Engineer: The target is bacterial ribosome-binding factor A: MAARPMHANPDLAGIWEKPRRRPARVADTIKTEIALLLLRKIKDPRLTQVTITNVSVTDDLAMARVFYSVYEDAAAEEAGQGLLKATGFIRSHLAHVLSMRHVPKLLFLYDESLRRQADMERLFHEIEQEDGSKTD

The starting binder is: SGHRLIMRRPLRPGEAARIADRVRELALERIREKGYRFNVEAEAKGDALIIRIESLEPDESEAAYRRALRLVLEIEEIVENELRALRAAAQ

Predicted structure:
Amino acid sequence: MAARPMHANPDLAGIWEKPRRRPARVADTIKTEIALLLLRKIKDPRLTQVTITNVSVTDDLAMARVFYSVYEDAAAEEAGQGLLKATGFIRSHLAHVLSMRHVPKLLFLYDESLRRQADMERLFHEIEQEDGSKTD
Amino acid sequence: SGHRLIMRRPLRPGEAARIADRVRELALERIREKGYRFNVEAEAKGDALIIRIESLEPDESEAAYRRALRLVLEIEEIVENELRALRAAAQ
Repeated sequence: MAARPMHANPDLAGIWEKPRRRPARVADTIKTEIALLLLRKIKDPRLTQVTITNVSVTDDLAMARVFYSVYEDAAAEEAGQGLLKATGFIRSHLAHVLSMRHVPKLLFLYDESLRRQADMERLFHEIEQEDGSKTD
Repeated sequence: SGHRLIMRRPLRPGEAARIADRVRELALERIREKGYRFNVEAEAKGDALIIRIESLEPDESEAAYRRALRLVLEIEEIVENELRALRAAAQ
């Protein structure tokens, strides 16, 4: 949760950010840190075309869905294999950065159609809110 | 021409191979129950479970994409349930 304005400026109503839920803050950190690892630390050539487009974290923080794209569709299978190989390294780094006892499990998601990756995180969030309100 | 999604889930050694067929079977059962038009494949590749979801209709609406993502969530639940059972039996 951002610690910026605890008191909204009423003259500027609507321009300050609402406090963000912890899963959303964790998701932002995971997205940033994986992107940094891909850029600076991970040297697997299968990952050179990978961009992390979004991360969605479940409300219980048990799972992080990592959405990614690749520059060329032909590289998608190798990229997926590289991400799977890097999982231990990624999770070890996240444990350090997030100071969590139990880092989220990772699920890598790729849309082969390349049509709605920007929508995917929003839609998962909406669907999960519907399910969460049912208390099942 | 429809939505195609790939789920790649790293698991413990040997787990993907033990649950892949059952996960596929249960996912297809969910598809039938909901009246969805998807095909699902599941395979173990090394220690990862790979699940491919393909729409059988050329529907590019947000509603169709939402159905595909709903299926992803249902498959996640299936996987967690199968892993829980597998791990309990190993103890």

Where do they meet?

Analyst: Binder strand 1 pairs with the target strand carrying F108 and Y110, while binder helix 2 lies against target L123, F124 and I127. All structures and binding changes here are computed predictions, not laboratory measurements. Each trial is compared with the reference, the best design so far.

Engineer: The first trial combines R8→F in strand 1 with A48→G in strand 3. R8 hydrogen-bonds to target Y68 and pairs with E77; A48 touches target L84. What happens to binding strength?

Analyst: It is predicted to increase, making this the reference. F8 keeps the backbone hydrogen bond to target F108 and rests against Y68, E77, G80, L84 and F108, while G48 only grazes L84. The ring probably suits this largely nonpolar patch, though neither edit is isolated.

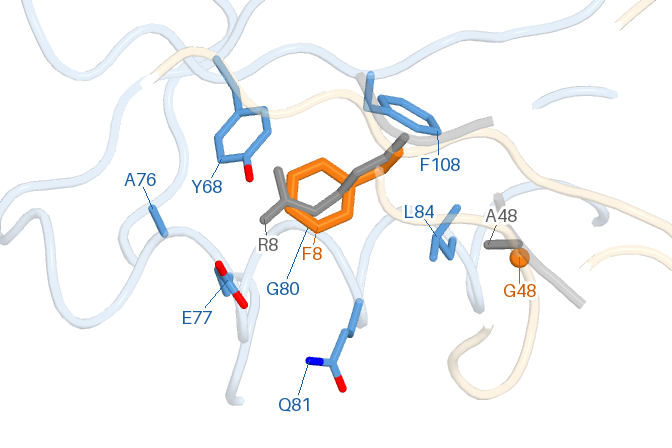
R8→F and A48→G near target Y68, L84 and F108, with old side chains gray, new ones orange and target residues blue. These views use one predicted model apiece and draw its polar contacts as dashes; the text goes by what most predictions agree on, which may be fewer bonds.

Engineer: How would you describe G2→I with E80→Q? Loop residue G2 has no stable contact; E80, in helix 2, forms a salt bridge with target K105.

Analyst: Strongly negative, most likely. Neither new residue holds a contact, and the modelled binder shifts. Losing the charge pair may loosen an anchor.

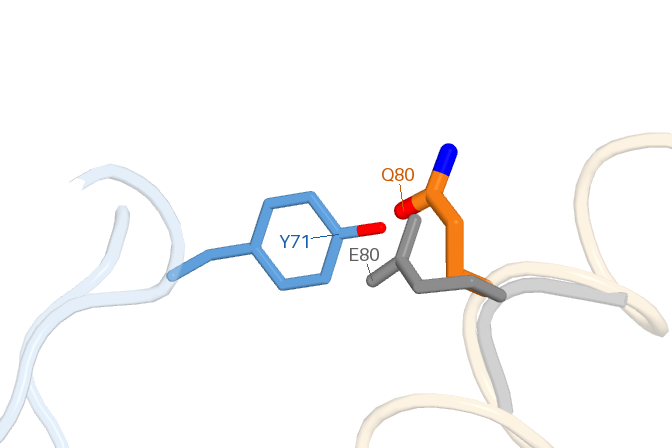
E80→Q near target Y71, with the old binder overlaid on the new pose.

Engineer: F8 occupies the target's L84 patch, and E62, in helix 2, contacts target R122 and L123. True or false: F8→K with E62→D would outperform the reference.

Analyst: False, it is predicted to underperform. K8 pairs with target E77 but gives up packing against Y68 and F108; D62 switches to R116. The new salt bridges apparently cannot replace the lost packing.

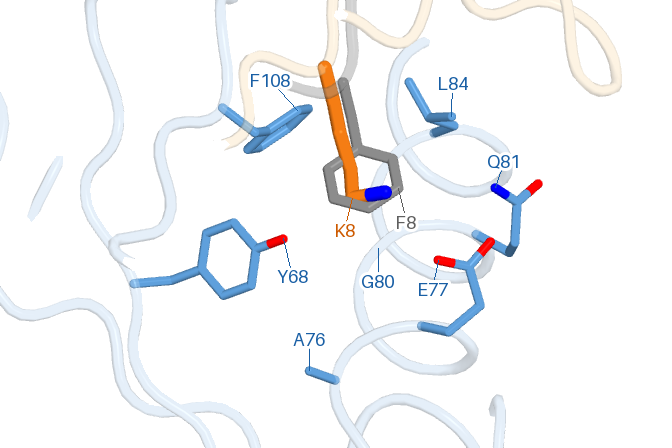
F8→K among target Y68, E77, L84 and F108.

Engineer: What do F8→L and R66→K do to binding strength? F8 touches target Y68 and F108; R66, in helix 2, bridges to target E126 and E130.

Analyst: Predicted strength is essentially unaffected. L8 covers much the same patch, adding target L83, and K66 keeps both bridges. Each seems to preserve the useful chemistry.

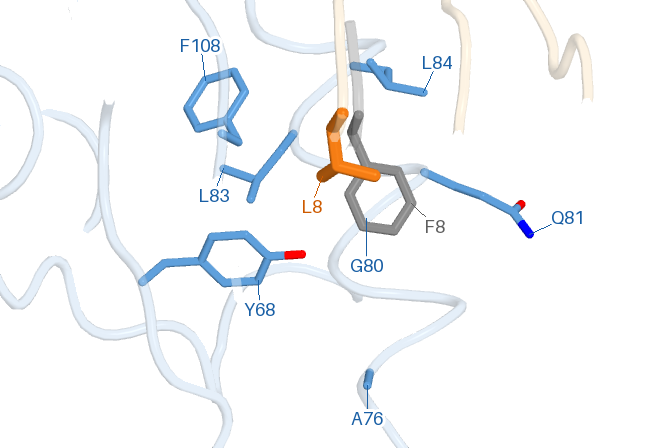
F8→L beside target Y68, L83, L84 and F108.

Engineer: How do you rate G48→F with R66→Y? G48 grazes target L84, and R66 lies over L123 and I127 while making those bridges.

Analyst: Very negative, most likely. No reliable bound arrangement emerges, so new contacts cannot be read. Crowding at position 48 or lost charge at 66 could be responsible.

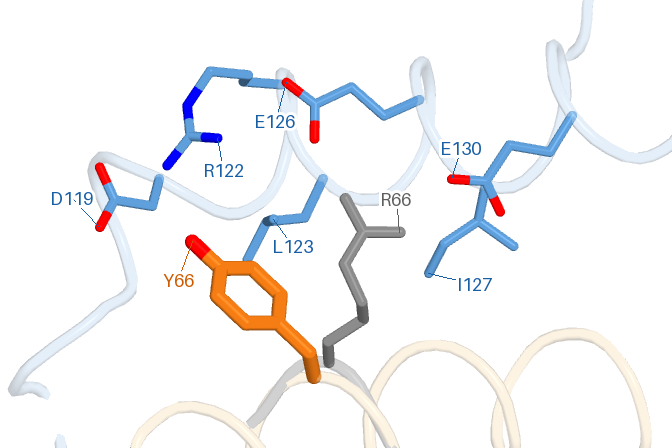
R66→Y overlaid on the earlier pose, near target L123, E126, I127 and E130.

Engineer: R4, in strand 1, pairs with target E77 and E112, and E62 with target R122. True or false: R4→Y with E62→S would beat the reference.

Analyst: False, the two are predicted to tie. Y4 retains the backbone hydrogen bond to target E112, and S62 has no lasting contact. Those salt bridges look dispensable.

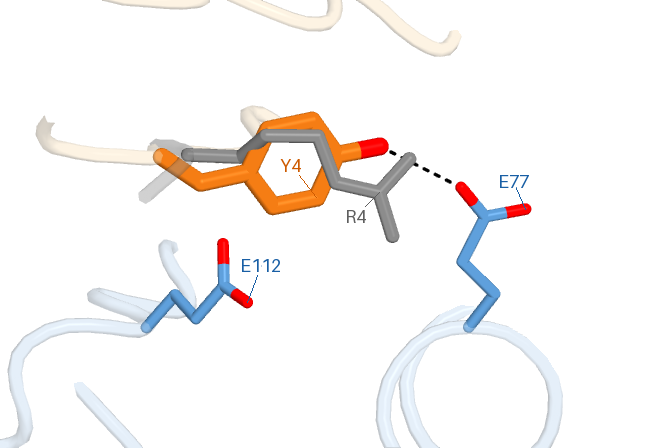
R4→Y near target E77 and E112.

Engineer: Identify the impact of L5→V with F8→K. L5, in strand 1, touches target D111; F8 sits against Y68, L84 and F108.

Analyst: Predicted binding strength decreases sharply. V5 touches target M120, while K8 again loses the Y68 packing, now without an E77 bridge. Both losing K8 variants suggest that charge suits this patch poorly.

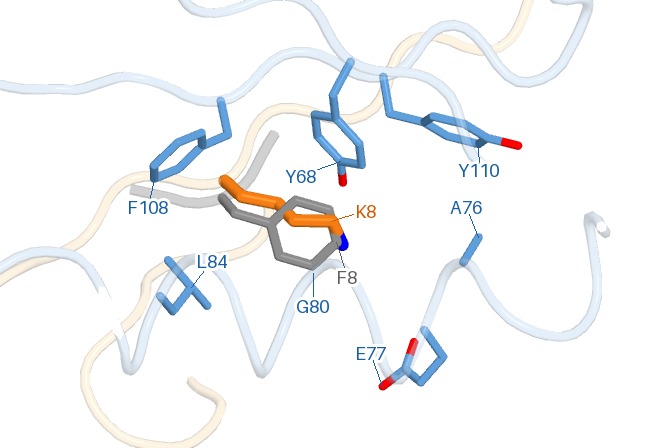
F8→K near target Y68, L84, F108 and Y110.

Engineer: How would you describe G2→R with P10→F? G2 makes no regular contact, and P10, in strand 1, touches target L84, T87 and F108.

Analyst: Negligible, most likely. R2 brushes target E112; F10 keeps L84 and T87 but loses F108. The extra bulk appears to add nothing.

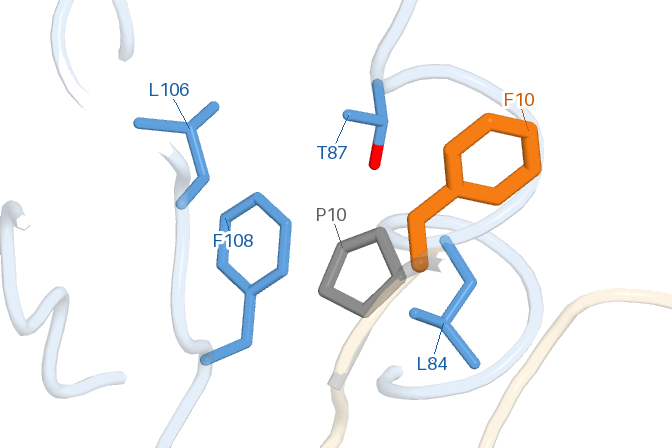
P10→F beside target L84, T87 and F108.

Engineer: K45, in strand 2, rests on target Q81, and E80 pairs with target K105. True or false: K45→A with E80→Q would outperform the reference.

Analyst: False, it is expected to underperform. A45 only skims target L84, and Q80 again loses K105. Two setbacks sharing E80→Q implicate that bridge, although the edit never appears alone.

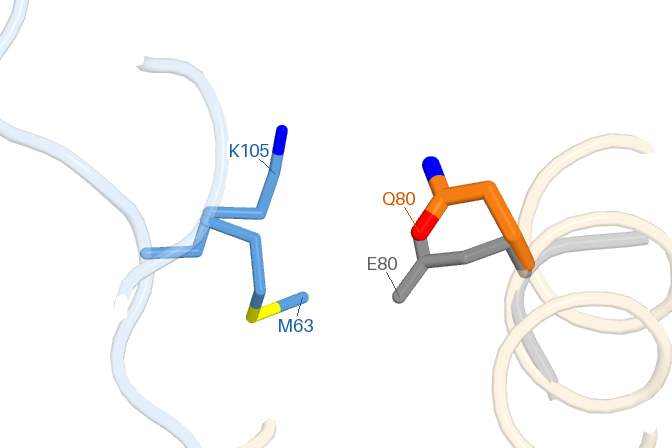
E80→Q near target M63 and K105.

Engineer: What is the impact of R4→H with S61→Q? R4 bridges to target E77 and E112; loop residue S61 grazes target R116.

Analyst: Computed binding strength is about unchanged. H4 keeps the backbone bond to target E112, and Q61 still only grazes R116. Position 4 probably works mainly through its backbone.

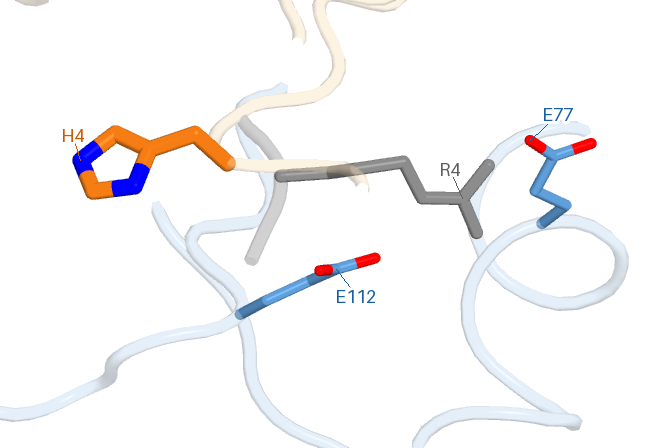
R4→H near target E77 and E112.

Engineer: How do you rate R4→N with L5→V, given R4's bridges to target E77 and E112 and L5's contact with D111?

Analyst: Negligible, most likely. N4 keeps the backbone pairing and adds a hydrogen bond to target E112; V5 brushes L109 and Y110. Valine's being tolerated here points further toward K8 in the earlier loss.

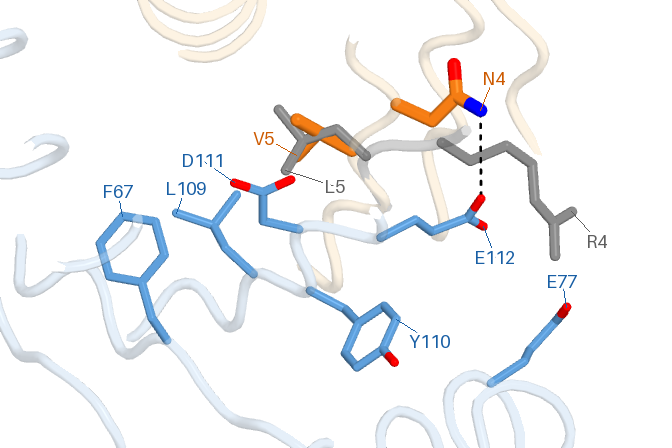
R4→N and L5→V along target L109, Y110, D111 and E112.

Engineer: Loop residue H3 touches target S113. E76, in helix 2, pairs with target R65 and rests on L107. True or false: H3→Q with E76→Y would beat the reference.

Analyst: False, it is predicted to fall far behind. Q3 loses its contact, and Y76 touches target M63 instead. The broken R65 bridge is a plausible cause, though H3→Q may contribute.

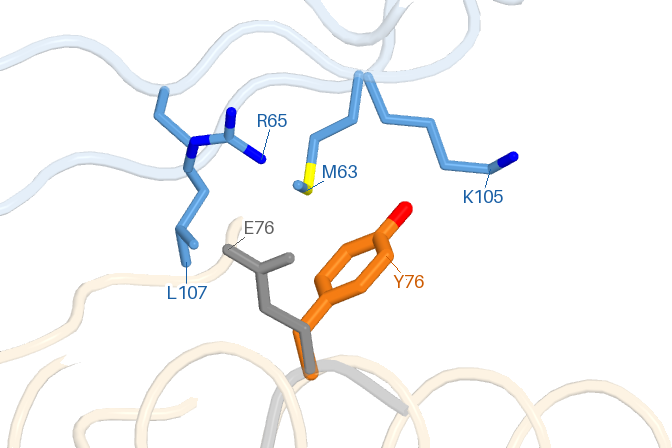
E76→Y near target M63, R65 and L107.

Engineer: What do L5→V and E62→L do to binding strength? L5 touches target D111; E62 pairs with R122 but sits near negatively charged D119.

Analyst: It is essentially unaffected in the prediction. V5 skims the target strand, and L62 lies against R116 and L123. Losing both an attraction and a repulsion may even out.

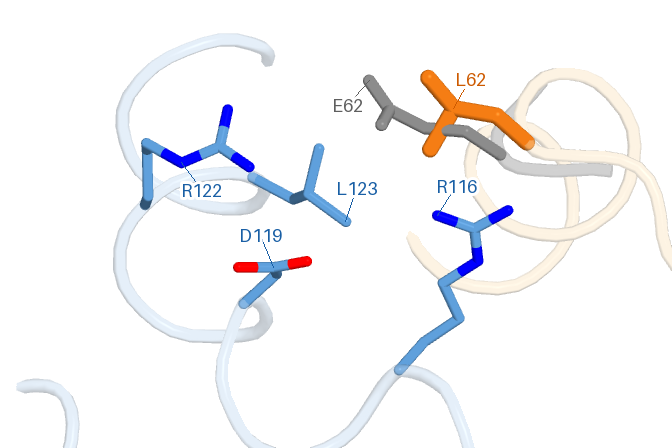
E62→L among target R116, D119, R122 and L123.

Engineer: How would you describe Y65→K with A68→M, both in helix 2? Y65 hydrogen-bonds to target D111 and touches R116 and L123; binder A68 has no stable contact.

Analyst: Positive, most likely, and this becomes the reference. K65 only brushes target L123 and M68 makes no lasting contact, while binder L69 gains target I127. The helix may settle differently, but the contacts do not really explain the gain.

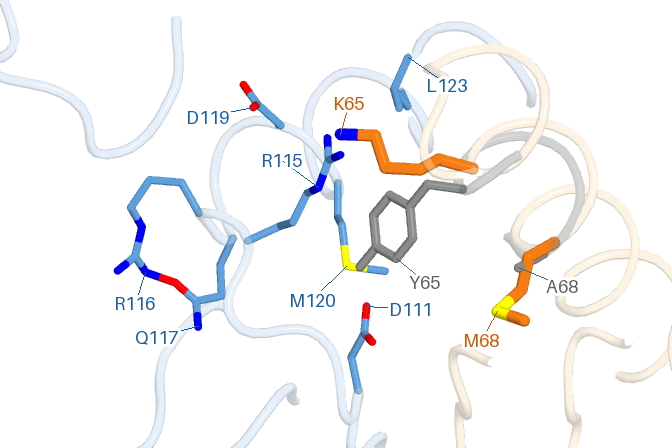
Y65→K and A68→M near target D111, R116, M120 and L123.

Engineer: L5 now grazes the target strand; R70, in helix 2, touches target I127 and bridges to E130 and D131. True or false: L5→I with R70→Y would outperform the reference.

Analyst: False, a tie is predicted. I5 contacts target D111 and M120, and Y70 keeps I127 without the bridges, which suggests they are optional.

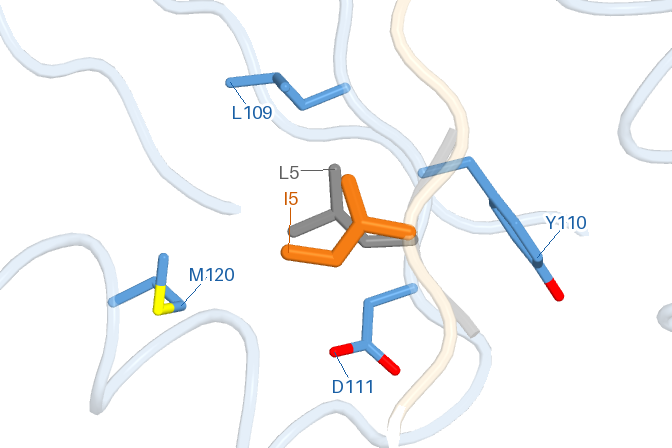
L5→I beside target L109, D111 and M120.

Engineer: Identify the impact of R70→A with L73→Y. R70 contacts target I127, E130 and D131; L73, also in helix 2, touches F124, I127 and E128.

Analyst: Predicted strength hardly changes. A70 loses its contacts, and Y73 meets target R65 instead. This end of the target helix seems forgiving.

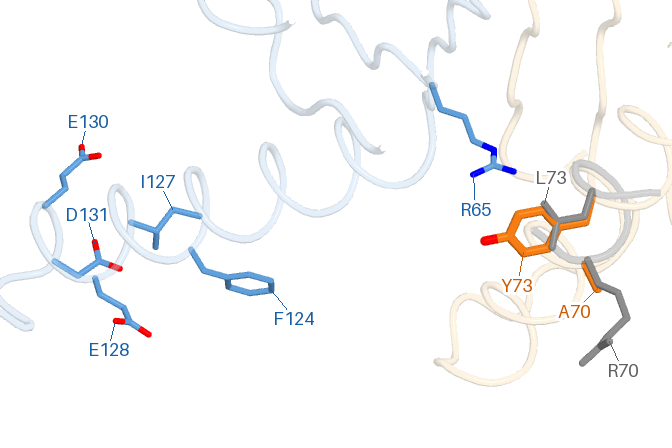
R70→A and L73→Y near target R65, F124, I127 and E130.

Engineer: How do you rate I6→V with F8→M? I6, in strand 1, touches target E77 and Y110; F8 covers the Y68 and L84 patch.

Analyst: Negligible, most likely. V6 loses its packing but keeps the backbone bond to target Y110. M8 covers most of the patch, so hydrophobicity seems to matter more than a ring.

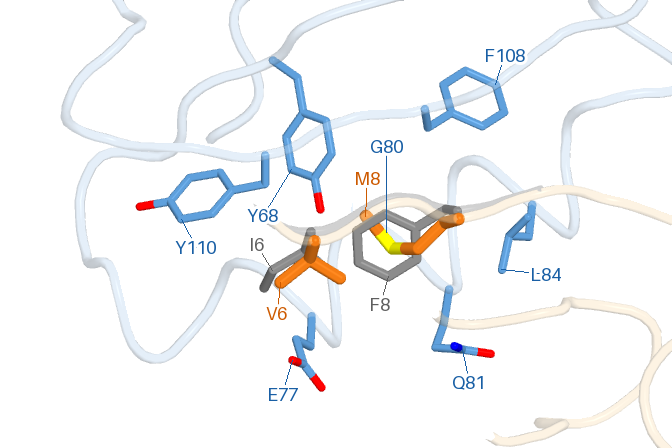
I6→V and F8→M near target Y68, L84, F108 and Y110.

Engineer: Which design is best overall?

Analyst: The one carrying R8→F, A48→G, Y65→K and A68→M, predicted to bind far better than the start: SGHRLIMFRPLRPGEAARIADRVRELALERIREKGYRFNVEAEAKGDGLIIRIESLEPDESEAAKRRMLRLVLEIEEIVENELRALRAAAQ

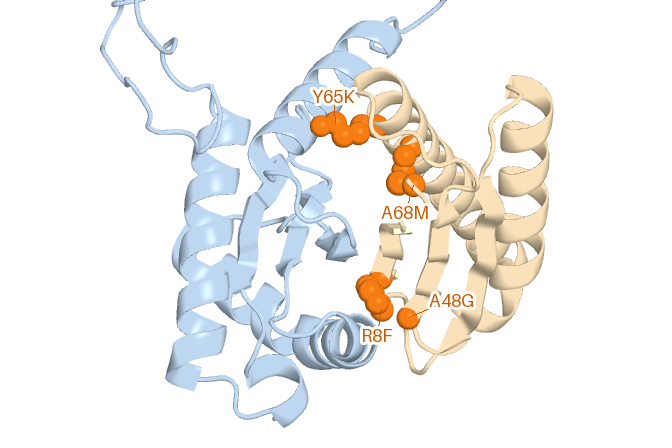
The final complex, with the target pale blue, the binder pale orange and side chains that differ from the start as orange spheres.

Engineer: What does this target want from a binder?

Analyst: The predictions favor backbone pairing from binder positions 4, 6 and 8 to target E112, Y110 and F108, with hydrophobic F, L or M at position 8. They favor acidic E76 and E80 facing target R65 and K105, and a positive residue at 66 near target E126 and E130. Nonpolar L69 and V72 cover target F124 in the best model, though neither is varied. K65 and M68 help as a pair, while positions 4, 5, 62 and 70 look tolerant. Judging from paired edits, avoid lysine at 8, removing the charge at 76 or 80, and aromatics at 48 and 66 together.